Interviewer: We start with an antibody Fv designed against the endoribonuclease HigB from Brevundimonas.

The target is: MEIKSFKSKGLKALYKAEKGETVKDVPADLTKKLQAQLTLLQSASNIHQIVSMGMWKVHELKPKSSGKWSMWVTGNYRLTFWLDPDTNAISDVDLEDYH

The starting design is: VH: QVQLVQSGAEVKKPGASVKVSCKASGYTVPVYLDHWVRQAPGQGLEWMGYILPLLGITKYHQNFKDRVTMTRDTSISTAYMELSRLRSDDTAVYYCARSFTDANTKALKVYWGQGTTVTVSS VL: DIVMSQSPSSLSASVGDRVTITCKSSQSLLYDSFDINLLAWYQQKPGKSPKLLIYWASSRASGVPDRFSGSGSGTDFTLTISSLQPEDFATYYCQQTYGLPTFGQGTKLEIK

Co-folded model of the target and the binder:
Amino acid sequence: MEIKSFKSKGLKALYKAEKGETVKDVPADLTKKLQAQLTLLQSASNIHQIVSMGMWKVHELKPKSSGKWSMWVTGNYRLTFWLDPDTNAISDVDLEDYH
Amino acid sequence: QVQLVQSGAEVKKPGASVKVSCKASGYTVPVYLDHWVRQAPGQGLEWMGYILPLLGITKYHQNFKDRVTMTRDTSISTAYMELSRLRSDDTAVYYCARSFTDANTKALKVYWGQGTTVTVSS
Amino acid sequence: DIVMSQSPSSLSASVGDRVTITCKSSQSLLYDSFDINLLAWYQQKPGKSPKLLIYWASSRASGVPDRFSGSGSGTDFTLTISSLQPEDFATYYCQQTYGLPTFGQGTKLEIK
Repeated sequence: MEIKSFKSKGLKALYKAEKGETVKDVPADLTKKLQAQLTLLQSASNIHQIVSMGMWKVHELKPKSSGKWSMWVTGNYRLTFWLDPDTNAISDVDLEDYH
Repeated sequence: QVQLVQSGAEVKKPGASVKVSCKASGYTVPVYLDHWVRQAPGQGLEWMGYILPLLGITKYHQNFKDRVTMTRDTSISTAYMELSRLRSDDTAVYYCARSFTDANTKALKVYWGQGTTVTVSS
Repeated sequence: DIVMSQSPSSLSASVGDRVTITCKSSQSLLYDSFDINLLAWYQQKPGKSPKLLIYWASSRASGVPDRFSGSGSGTDFTLTISSLQPEDFATYYCQQTYGLPTFGQGTKLEIK
């Protein structure tokens, strides 16, 4: 899917970084998993391809049909993004600390 | 279209290992799962696990996780399943299956290999 | 594991009959985000690989005849063959993909 924008500057830097390369604003222990998740988001043609794998508790946040999606990273961290259902483009990719 | 061609039949003794290959050809998408499913003679289908080749991530059914290893070589479009410490009740036909959601129609696609017979006998 | 129970284990029917096969899961297969049930139906003929018939409980796979239909939601699902044909002699399996995939035990359909 096309990733149009990042809300997190750290994730934007990580998206351009080399495999396993840490960046300032992203916890080092989350680097590999976040890179894998960003690779999956980029490589998938639609959100259904990701959901069908049953990984990372991928789901749409409430309210239903809000257009905001979440992937579980670890602990209280979530990878979130907005999804355009017509274009499958994603925007404002963010790393949220759910405390 | 996707075709899956599996390696030939194998006869093994208890305690040995078997490695079955599954070579894919034809059109594919970057995101898909390669599943392994077995069927003992006269029995139903038993899901063993999958690999996500894009990332190398595997998930195994509890009954196999201590004995199964699923791998891939993307340079030759081939998935592998290795089952160790074979016993007579591992005698089955072993299938590979590739699943993905079509990018355009969003329909689920599942393609199956022809099956590989593994016989475990003393 | 999510347990899948099929009924009946076997049945015999004549060409032209309406056939119904049921599948029950030990927990709900409804994926709330899309309002879809993560249940599939497969057909397997003797000596052949399985073939996908139905996905998401009610969507027909490509090339599957209109006489095959799926219905149900949550824990209770049904495969219906509206007018049985000679080529429909097979074993039918339900499968869930809500959790780690599991199959039902199968239903053998014999044609009289």

How does it sit?

Designer: The structures and binding effects are all computed from models, not measured. Numbering runs sequentially along each chain; binder residues carry VH or VL, and unlabelled residues are the target's. VH covers a largely helical patch including Leu40, Gln49 and Met53. VL lies against His48, Val51 and Trp69, and reaches the loop bearing Glu60 and Lys64. Each design is compared with the template, the best one so far.

Interviewer: VL Asp32 only grazes Lys64. Should VL Asp32Glu be considered a gain-of-binding mutation?

Designer: No, it is predicted to be neutral. Glutamate brushes Lys62 and Lys64, so its extra length apparently adds little.

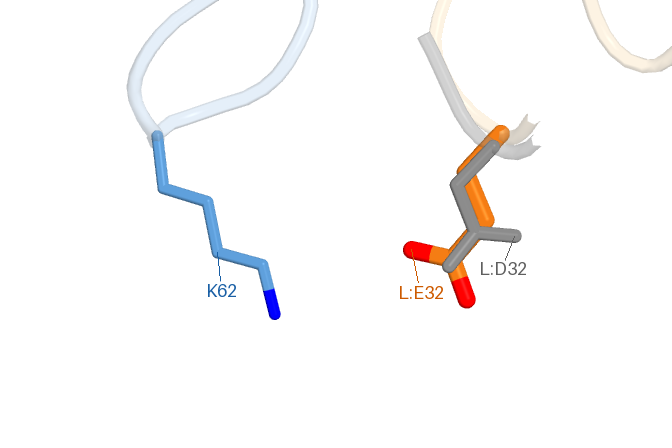
VL Asp32Glu near target Lys62, with the old side chain gray, the new one orange and the target blue. In every panel, a dashed line is a polar contact in that particular model; the text follows the consensus of the predictions, so the two can differ.

Interviewer: VH Leu52 packs against Met53 and Met55. VL Ser33 touches Trp69 and hydrogen-bonds to the Glu60 backbone, while VL Asp35 pairs with Lys64. True or false: VH Leu52Tyr with VL Ser33Met/Asp35Lys binds less tightly than the template.

Designer: True, far less tightly in the prediction. Tyrosine adds Leu40, but methionine loses the backbone bond and Trp69, and lysine puts a like charge beside Lys64. Those VL changes may hurt, though neither is isolated.

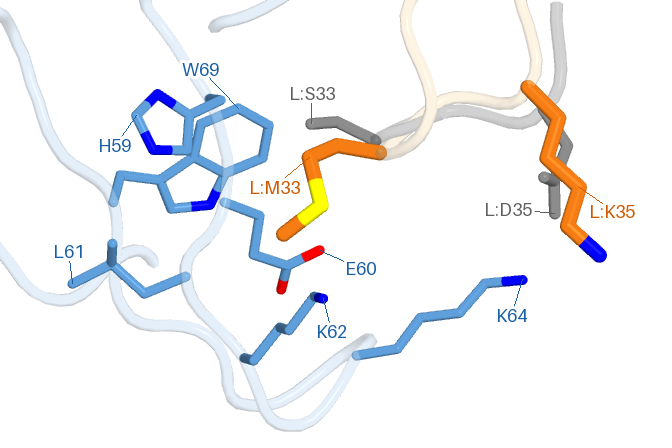
VL Ser33Met/Asp35Lys near target Glu60, Lys64 and Trp69.

Interviewer: VH Val31 contacts Leu40, Ser43, Ala44 and Met53, and VH Thr101 holds Gln49. VL Tyr31 touches Val51 and bonds to the Val58 backbone. How does VH Val31Tyr/Thr101Asn with VL Tyr31Val affect recognition?

Designer: Predicted recognition suffers. The new tyrosine bonds to the Gln49 backbone and asparagine to Ser52, but much of VH Val31's packing goes, as does the Val58 bond. The losses probably outweigh the gains.

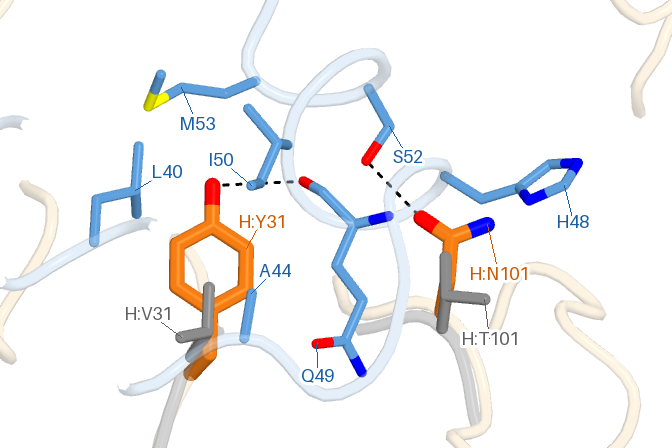
VH Val31Tyr/Thr101Asn near target Leu40, Gln49 and Ser52.

Interviewer: How would you describe the impact of VL Asp32Gln, where aspartate skims Lys64?

Designer: Negligible, the models suggest. Glutamine also just skims Lys64, so the charge seems dispensable in this template.

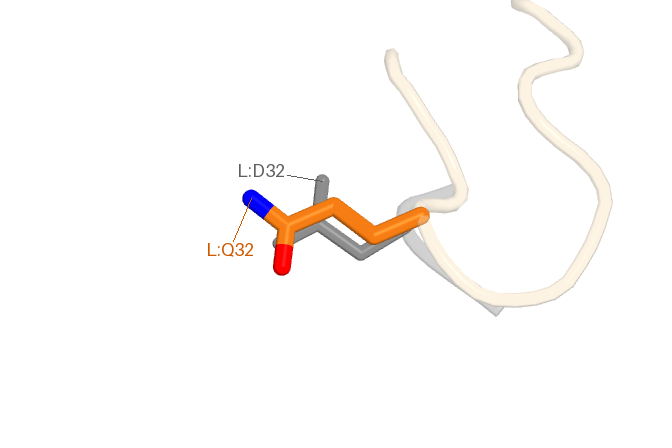
VL Asp32Gln, with no target residue close enough to draw.

Interviewer: VH Leu55 rests on Ala36 and Thr39. Does VH Leu55Met count as a gain of binding?

Designer: No, it is predicted to lose binding. Methionine keeps both partners and adds Leu40, so the contacts don't explain the loss.

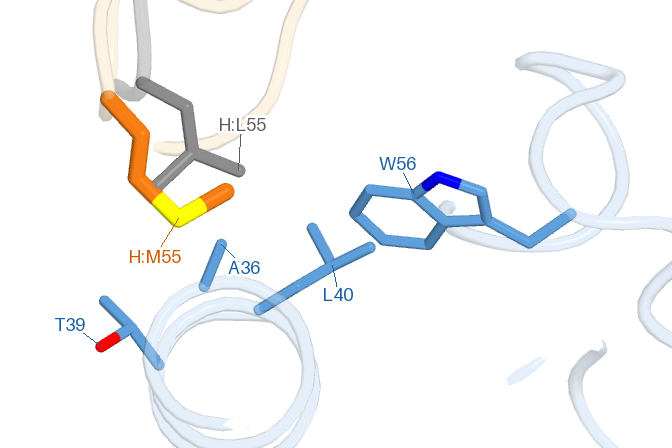
VH Leu55Met near target Ala36, Thr39 and Leu40.

Interviewer: VL Phe34 sits among Ile47, His48, Val51 and Trp69. True or false: VL Phe34Leu binds less tightly than the template.

Designer: False; it is predicted to bind far more tightly, and becomes the template. Leucine touches the same residues, so the contacts alone give no reason. Perhaps a smaller, more flexible hydrophobic side chain fits this patch better than a rigid ring.

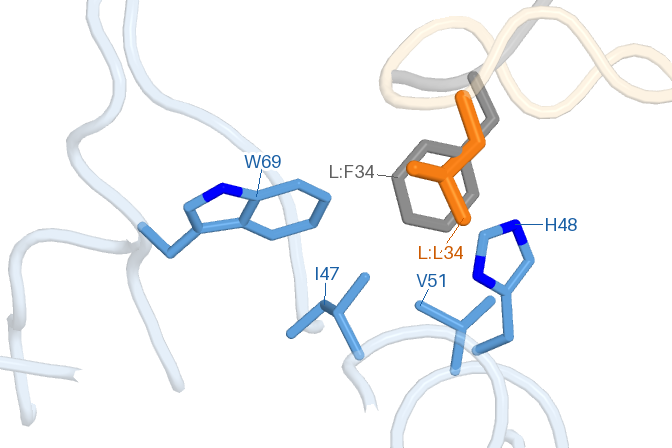
VL Phe34Leu near target Ile47, His48, Val51 and Trp69.

Interviewer: VH Tyr50 hydrogen-bonds to the Met53 backbone. Can you help me understand what VH Tyr50Val does to recognition?

Designer: Modelled recognition looks essentially the same. Valine makes no lasting contact, suggesting that the bond contributes little.

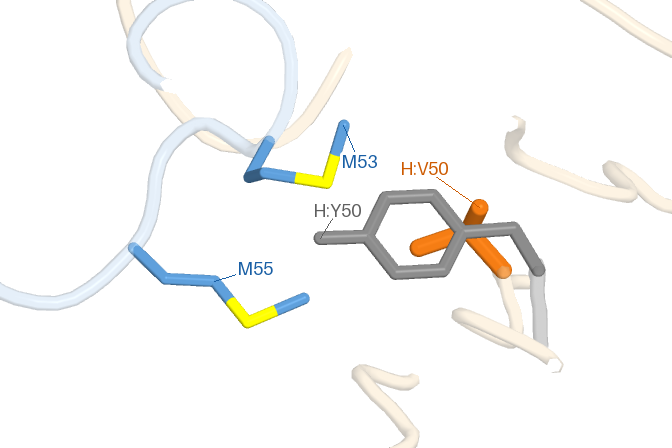
VH Tyr50Val near target Met53 and Met55.

Interviewer: VH Val31 nestles by Leu40 and Met53, VH Ala103 grazes Ser45, Asn46 and Gln49, and VL Ser33 meets Glu60 and Trp69. What is the impact of VH Val31Asp/Ala103Thr with VL Ser33Arg?

Designer: Strongly negative, by prediction. Aspartate and threonine both bond to Ser45, and arginine keeps the Glu60 backbone bond. However, aspartate leaves Leu40 and Met53, and arginine leaves Trp69. New polar contacts apparently cannot replace that packing.

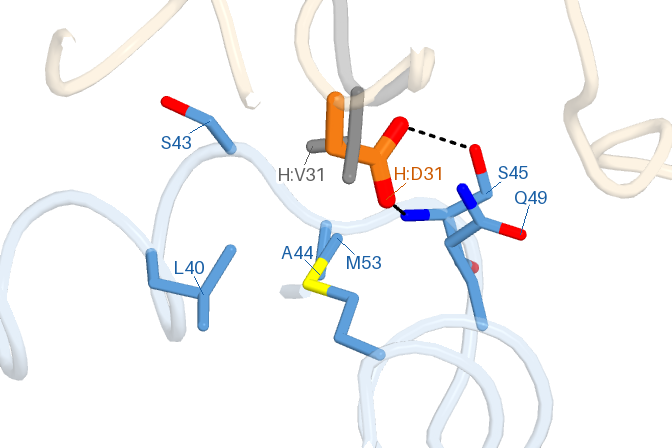
VH Val31Asp near target Leu40, Ser45 and Met53.

Interviewer: Should VH Tyr50Leu, replacing the tyrosine bonded to Met53, be considered a gain-of-binding mutation?

Designer: No, computed binding is about level. Leucine finds no stable partner, while VH Thr101 picks up His48. Again the bond looks optional.

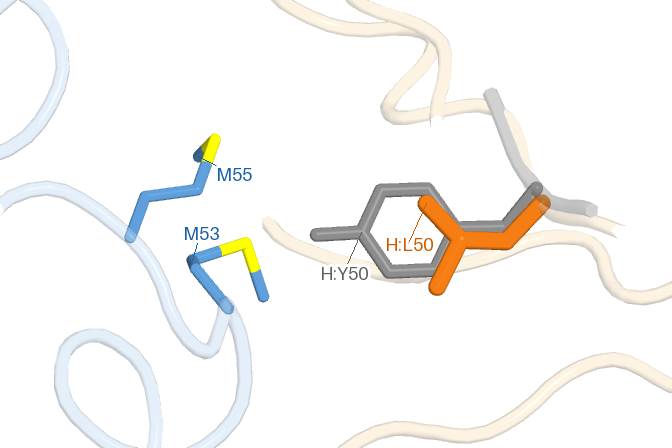
VH Tyr50Leu near target Met53 and Met55.

Interviewer: VL Ser33 bonds to the Glu60 backbone and lies against Trp69. True or false: VL Ser33Leu binds less tightly than the template.

Designer: True, and the predicted loss is large. Leucine trades those contacts for His59, and neighbouring VL Leu34 loses His48, although VH gains some packing. This spot probably needs a small polar side chain.

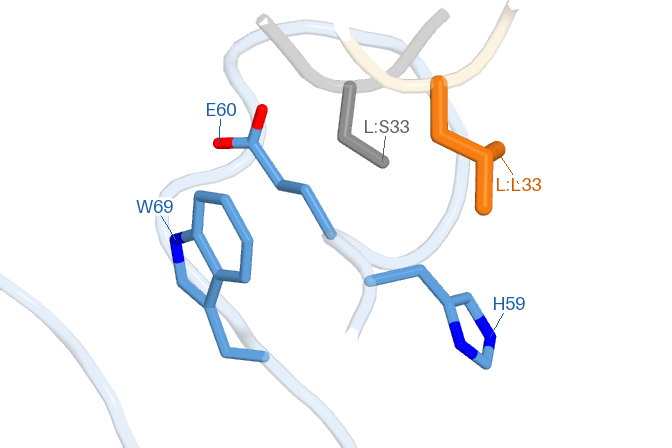
VL Ser33Leu near target His59, Glu60 and Trp69.

Interviewer: VH Tyr50 bonds to Met53, VL Tyr31 engages Val51 and Val58, and VL Trp56 leans on His48. I wonder how VH Tyr50Leu with VL Tyr31Thr/Trp56Gln affects recognition.

Designer: It suffers in the models. Leucine only brushes Met55, threonine hardly reaches Val51, and glutamine has no consistent contact. Since VH Tyr50Leu alone is neutral, losing the VL aromatics is the likelier cause.

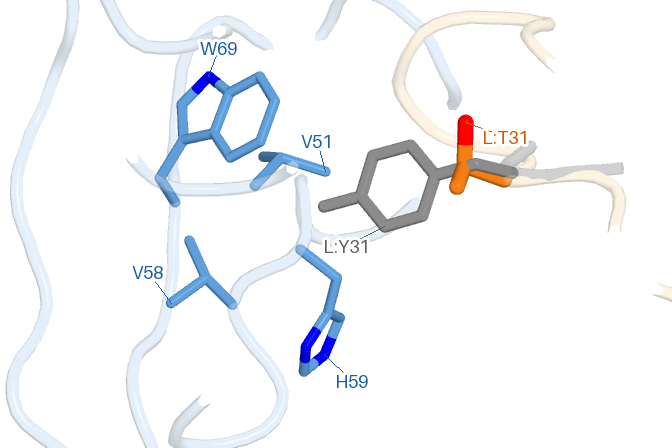
VL Tyr31Thr near target Val51 and Val58.

Interviewer: How would you describe VL Tyr31Ile alone, at that same contact with Val51 and Val58?

Designer: The expected impact is negative. Isoleucine keeps Val51 but cannot bond to the Val58 backbone, and VL Ser33 loses its Glu60 bond. Tyrosine's reach and hydroxyl may steady this loop against the target.

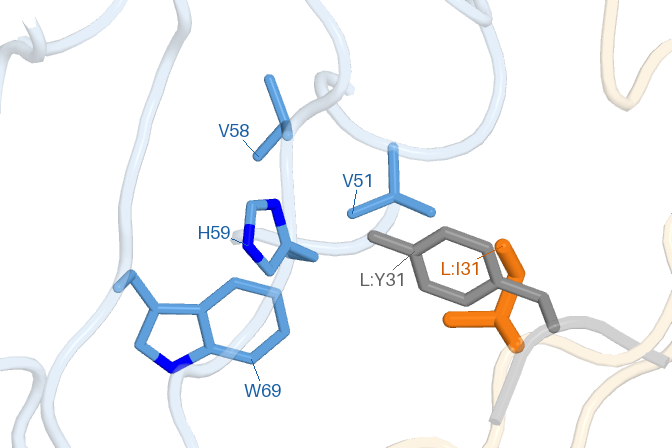
VL Tyr31Ile near target Val51 and Val58.

Interviewer: VH Leu54 covers Thr39 and shares Leu40 and Ser43 with VH Val31, while VL Tyr31 holds Val51 and Val58. Is VH Val31Ser/Leu54Asn with VL Tyr31Leu a gain-of-binding design?

Designer: No, predicted binding falls sharply. The models cannot place it reliably, so its contacts are unknown. Polar side chains facing Leu40 could be costly, as could the missing tyrosine.

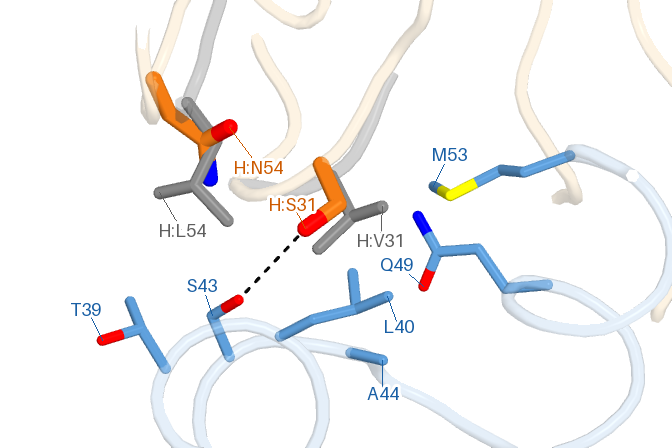
VH Val31Ser/Leu54Asn with target Thr39, Leu40 and Ser43.

Interviewer: VH Ala103 skims Ser45, Asn46 and Gln49, VH Lys106 grazes Asn46, and VL Asp35 forms a salt bridge with Lys64. True or false: VH Ala103Asp/Lys106Pro with VL Asp35Asn binds less tightly than the template.

Designer: False; it is predicted to bind more tightly and becomes the template, retaining VL Leu34. Aspartate hydrogen-bonds to Ser45 and Gln49, and proline packs against His48. Asparagine releases Lys64, which now pairs with VL Asp32. A better-seated VH loop may explain the gain, but no single mutation can take credit.

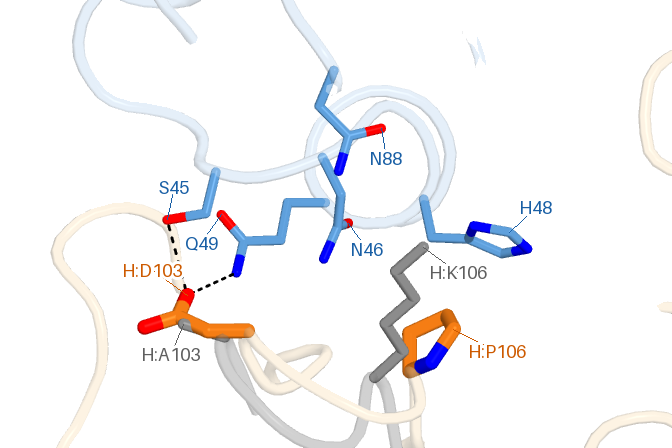
VH Ala103Asp/Lys106Pro near target Ser45, His48 and Gln49.

Interviewer: With VL Asp32 now bridging to Lys64, what does VL Asp32Glu do to recognition?

Designer: It looks essentially unchanged in the prediction. Glutamate scarcely reaches Lys64, so this salt bridge seems to matter little.

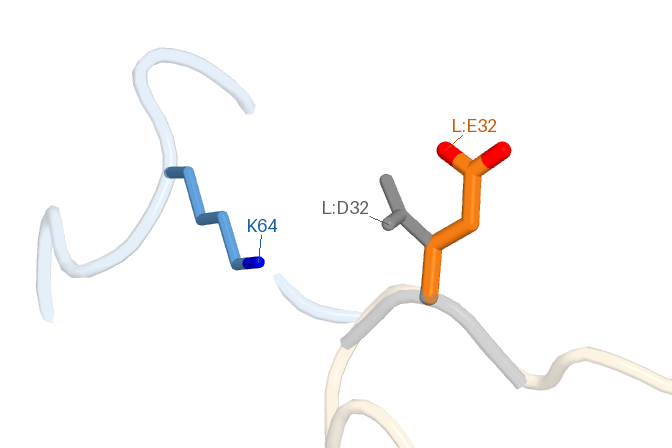
VL Asp32Glu near target Lys64.

Interviewer: VH Val31 packs around Leu40 and Met53, VH Thr101 against His48 and Gln49, and VH Pro106 against His48. What is the impact of VH Val31Leu/Thr101Val/Pro106Tyr?

Designer: Most likely negligible, as modelled. Leucine keeps most of the packing, and valine preserves the bond to Gln49, which uses the binder's backbone. Tyrosine keeps His48 and adds Asn46 and Asn88, while VH Leu54 loses Leu40 and Ser43. Gains and losses may cancel.

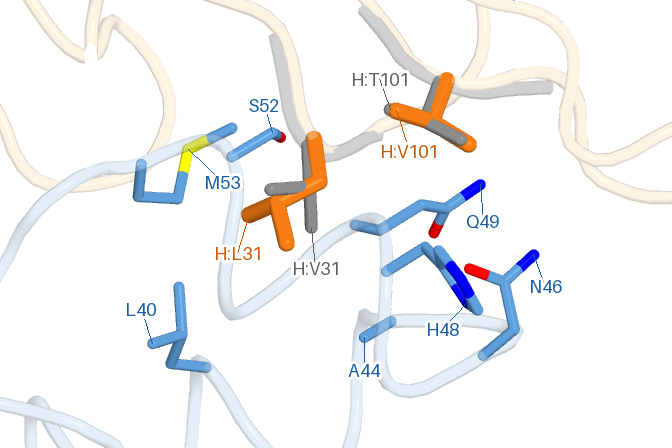
VH Val31Leu/Thr101Val near target Leu40, His48, Gln49 and Met53.

Interviewer: VH Tyr50 now touches Met55 besides bonding to Met53. Should VH Tyr50Phe be considered a gain?

Designer: No, it is computed to be neutral. Without the hydroxyl, the ring only grazes Met53, consistent with this position's apparent tolerance of valine and leucine.

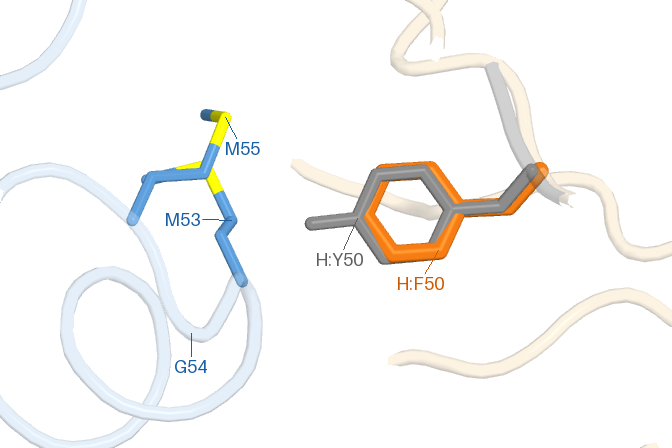
VH Tyr50Phe near target Met53, Gly54 and Met55.

Interviewer: VH Tyr50 meets Met53 and Met55, and VL Leu34 contacts Val51 and Trp69, sharing His48 with VL Trp56. True or false: VH Tyr50Arg with VL Leu34Ile/Trp56Tyr binds less tightly than the template.

Designer: True, far less tightly by prediction. Arginine rests on Met55, isoleucine keeps only Val51, and tyrosine just brushes Ser52. VL Ser33 also loses Trp69 and its Glu60 bond. Isoleucine's branching near the backbone may unsettle the loop, but the other mutations could contribute.

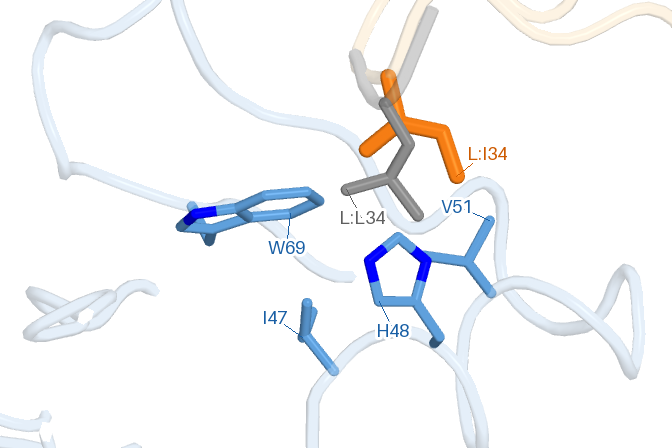
VL Leu34Ile near target His48, Val51 and Trp69.

Interviewer: Which design is best overall?

Designer: The one carrying VH Ala103Asp/Lys106Pro and VL Phe34Leu/Asp35Asn. It is predicted to bind far better than the start, with a confidently modelled interface.

Its sequence is: VH: QVQLVQSGAEVKKPGASVKVSCKASGYTVPVYLDHWVRQAPGQGLEWMGYILPLLGITKYHQNFKDRVTMTRDTSISTAYMELSRLRSDDTAVYYCARSFTDDNTPALKVYWGQGTTVTVSS VL: DIVMSQSPSSLSASVGDRVTITCKSSQSLLYDSLNINLLAWYQQKPGKSPKLLIYWASSRASGVPDRFSGSGSGTDFTLTISSLQPEDFATYYCQQTYGLPTFGQGTKLEIK

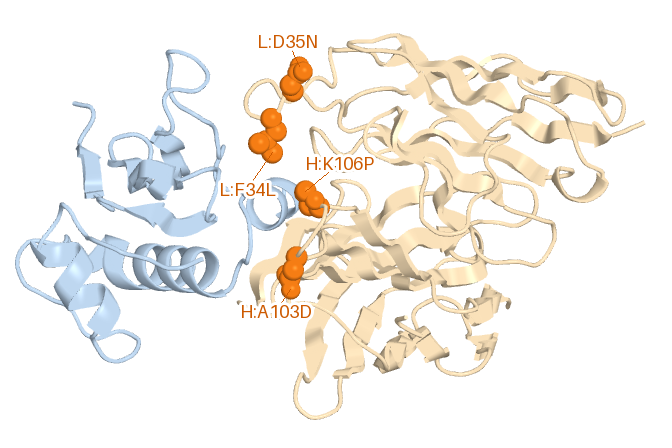
The final complex, with the target pale blue, the binder pale orange and side chains that differ from the start as orange spheres.

Interviewer: What does this target want from a binder?

Designer: In VL, the predictions favor leucine over phenylalanine at 34, against His48, Val51 and Trp69. They also favor VL Tyr31 and a small VL Ser33, both bonding to the target's backbone, and possibly VL Trp56 beside His48.

In VH, they favor leucine at 55 and, judging from combined mutations, aliphatic side chains at 31 and 54 around Leu40. VH Asp103 and VH Pro106, facing Ser45, His48 and Gln49, are favored as a set with VL Asn35. VH 50 tolerates several hydrophobic residues, and VL 32 accepts similar polar ones.

The predictions argue against bulk at VL 33, aliphatic replacements for VL Tyr31 and, less certainly, polar residues at VH 31 or a positive charge beside Lys64.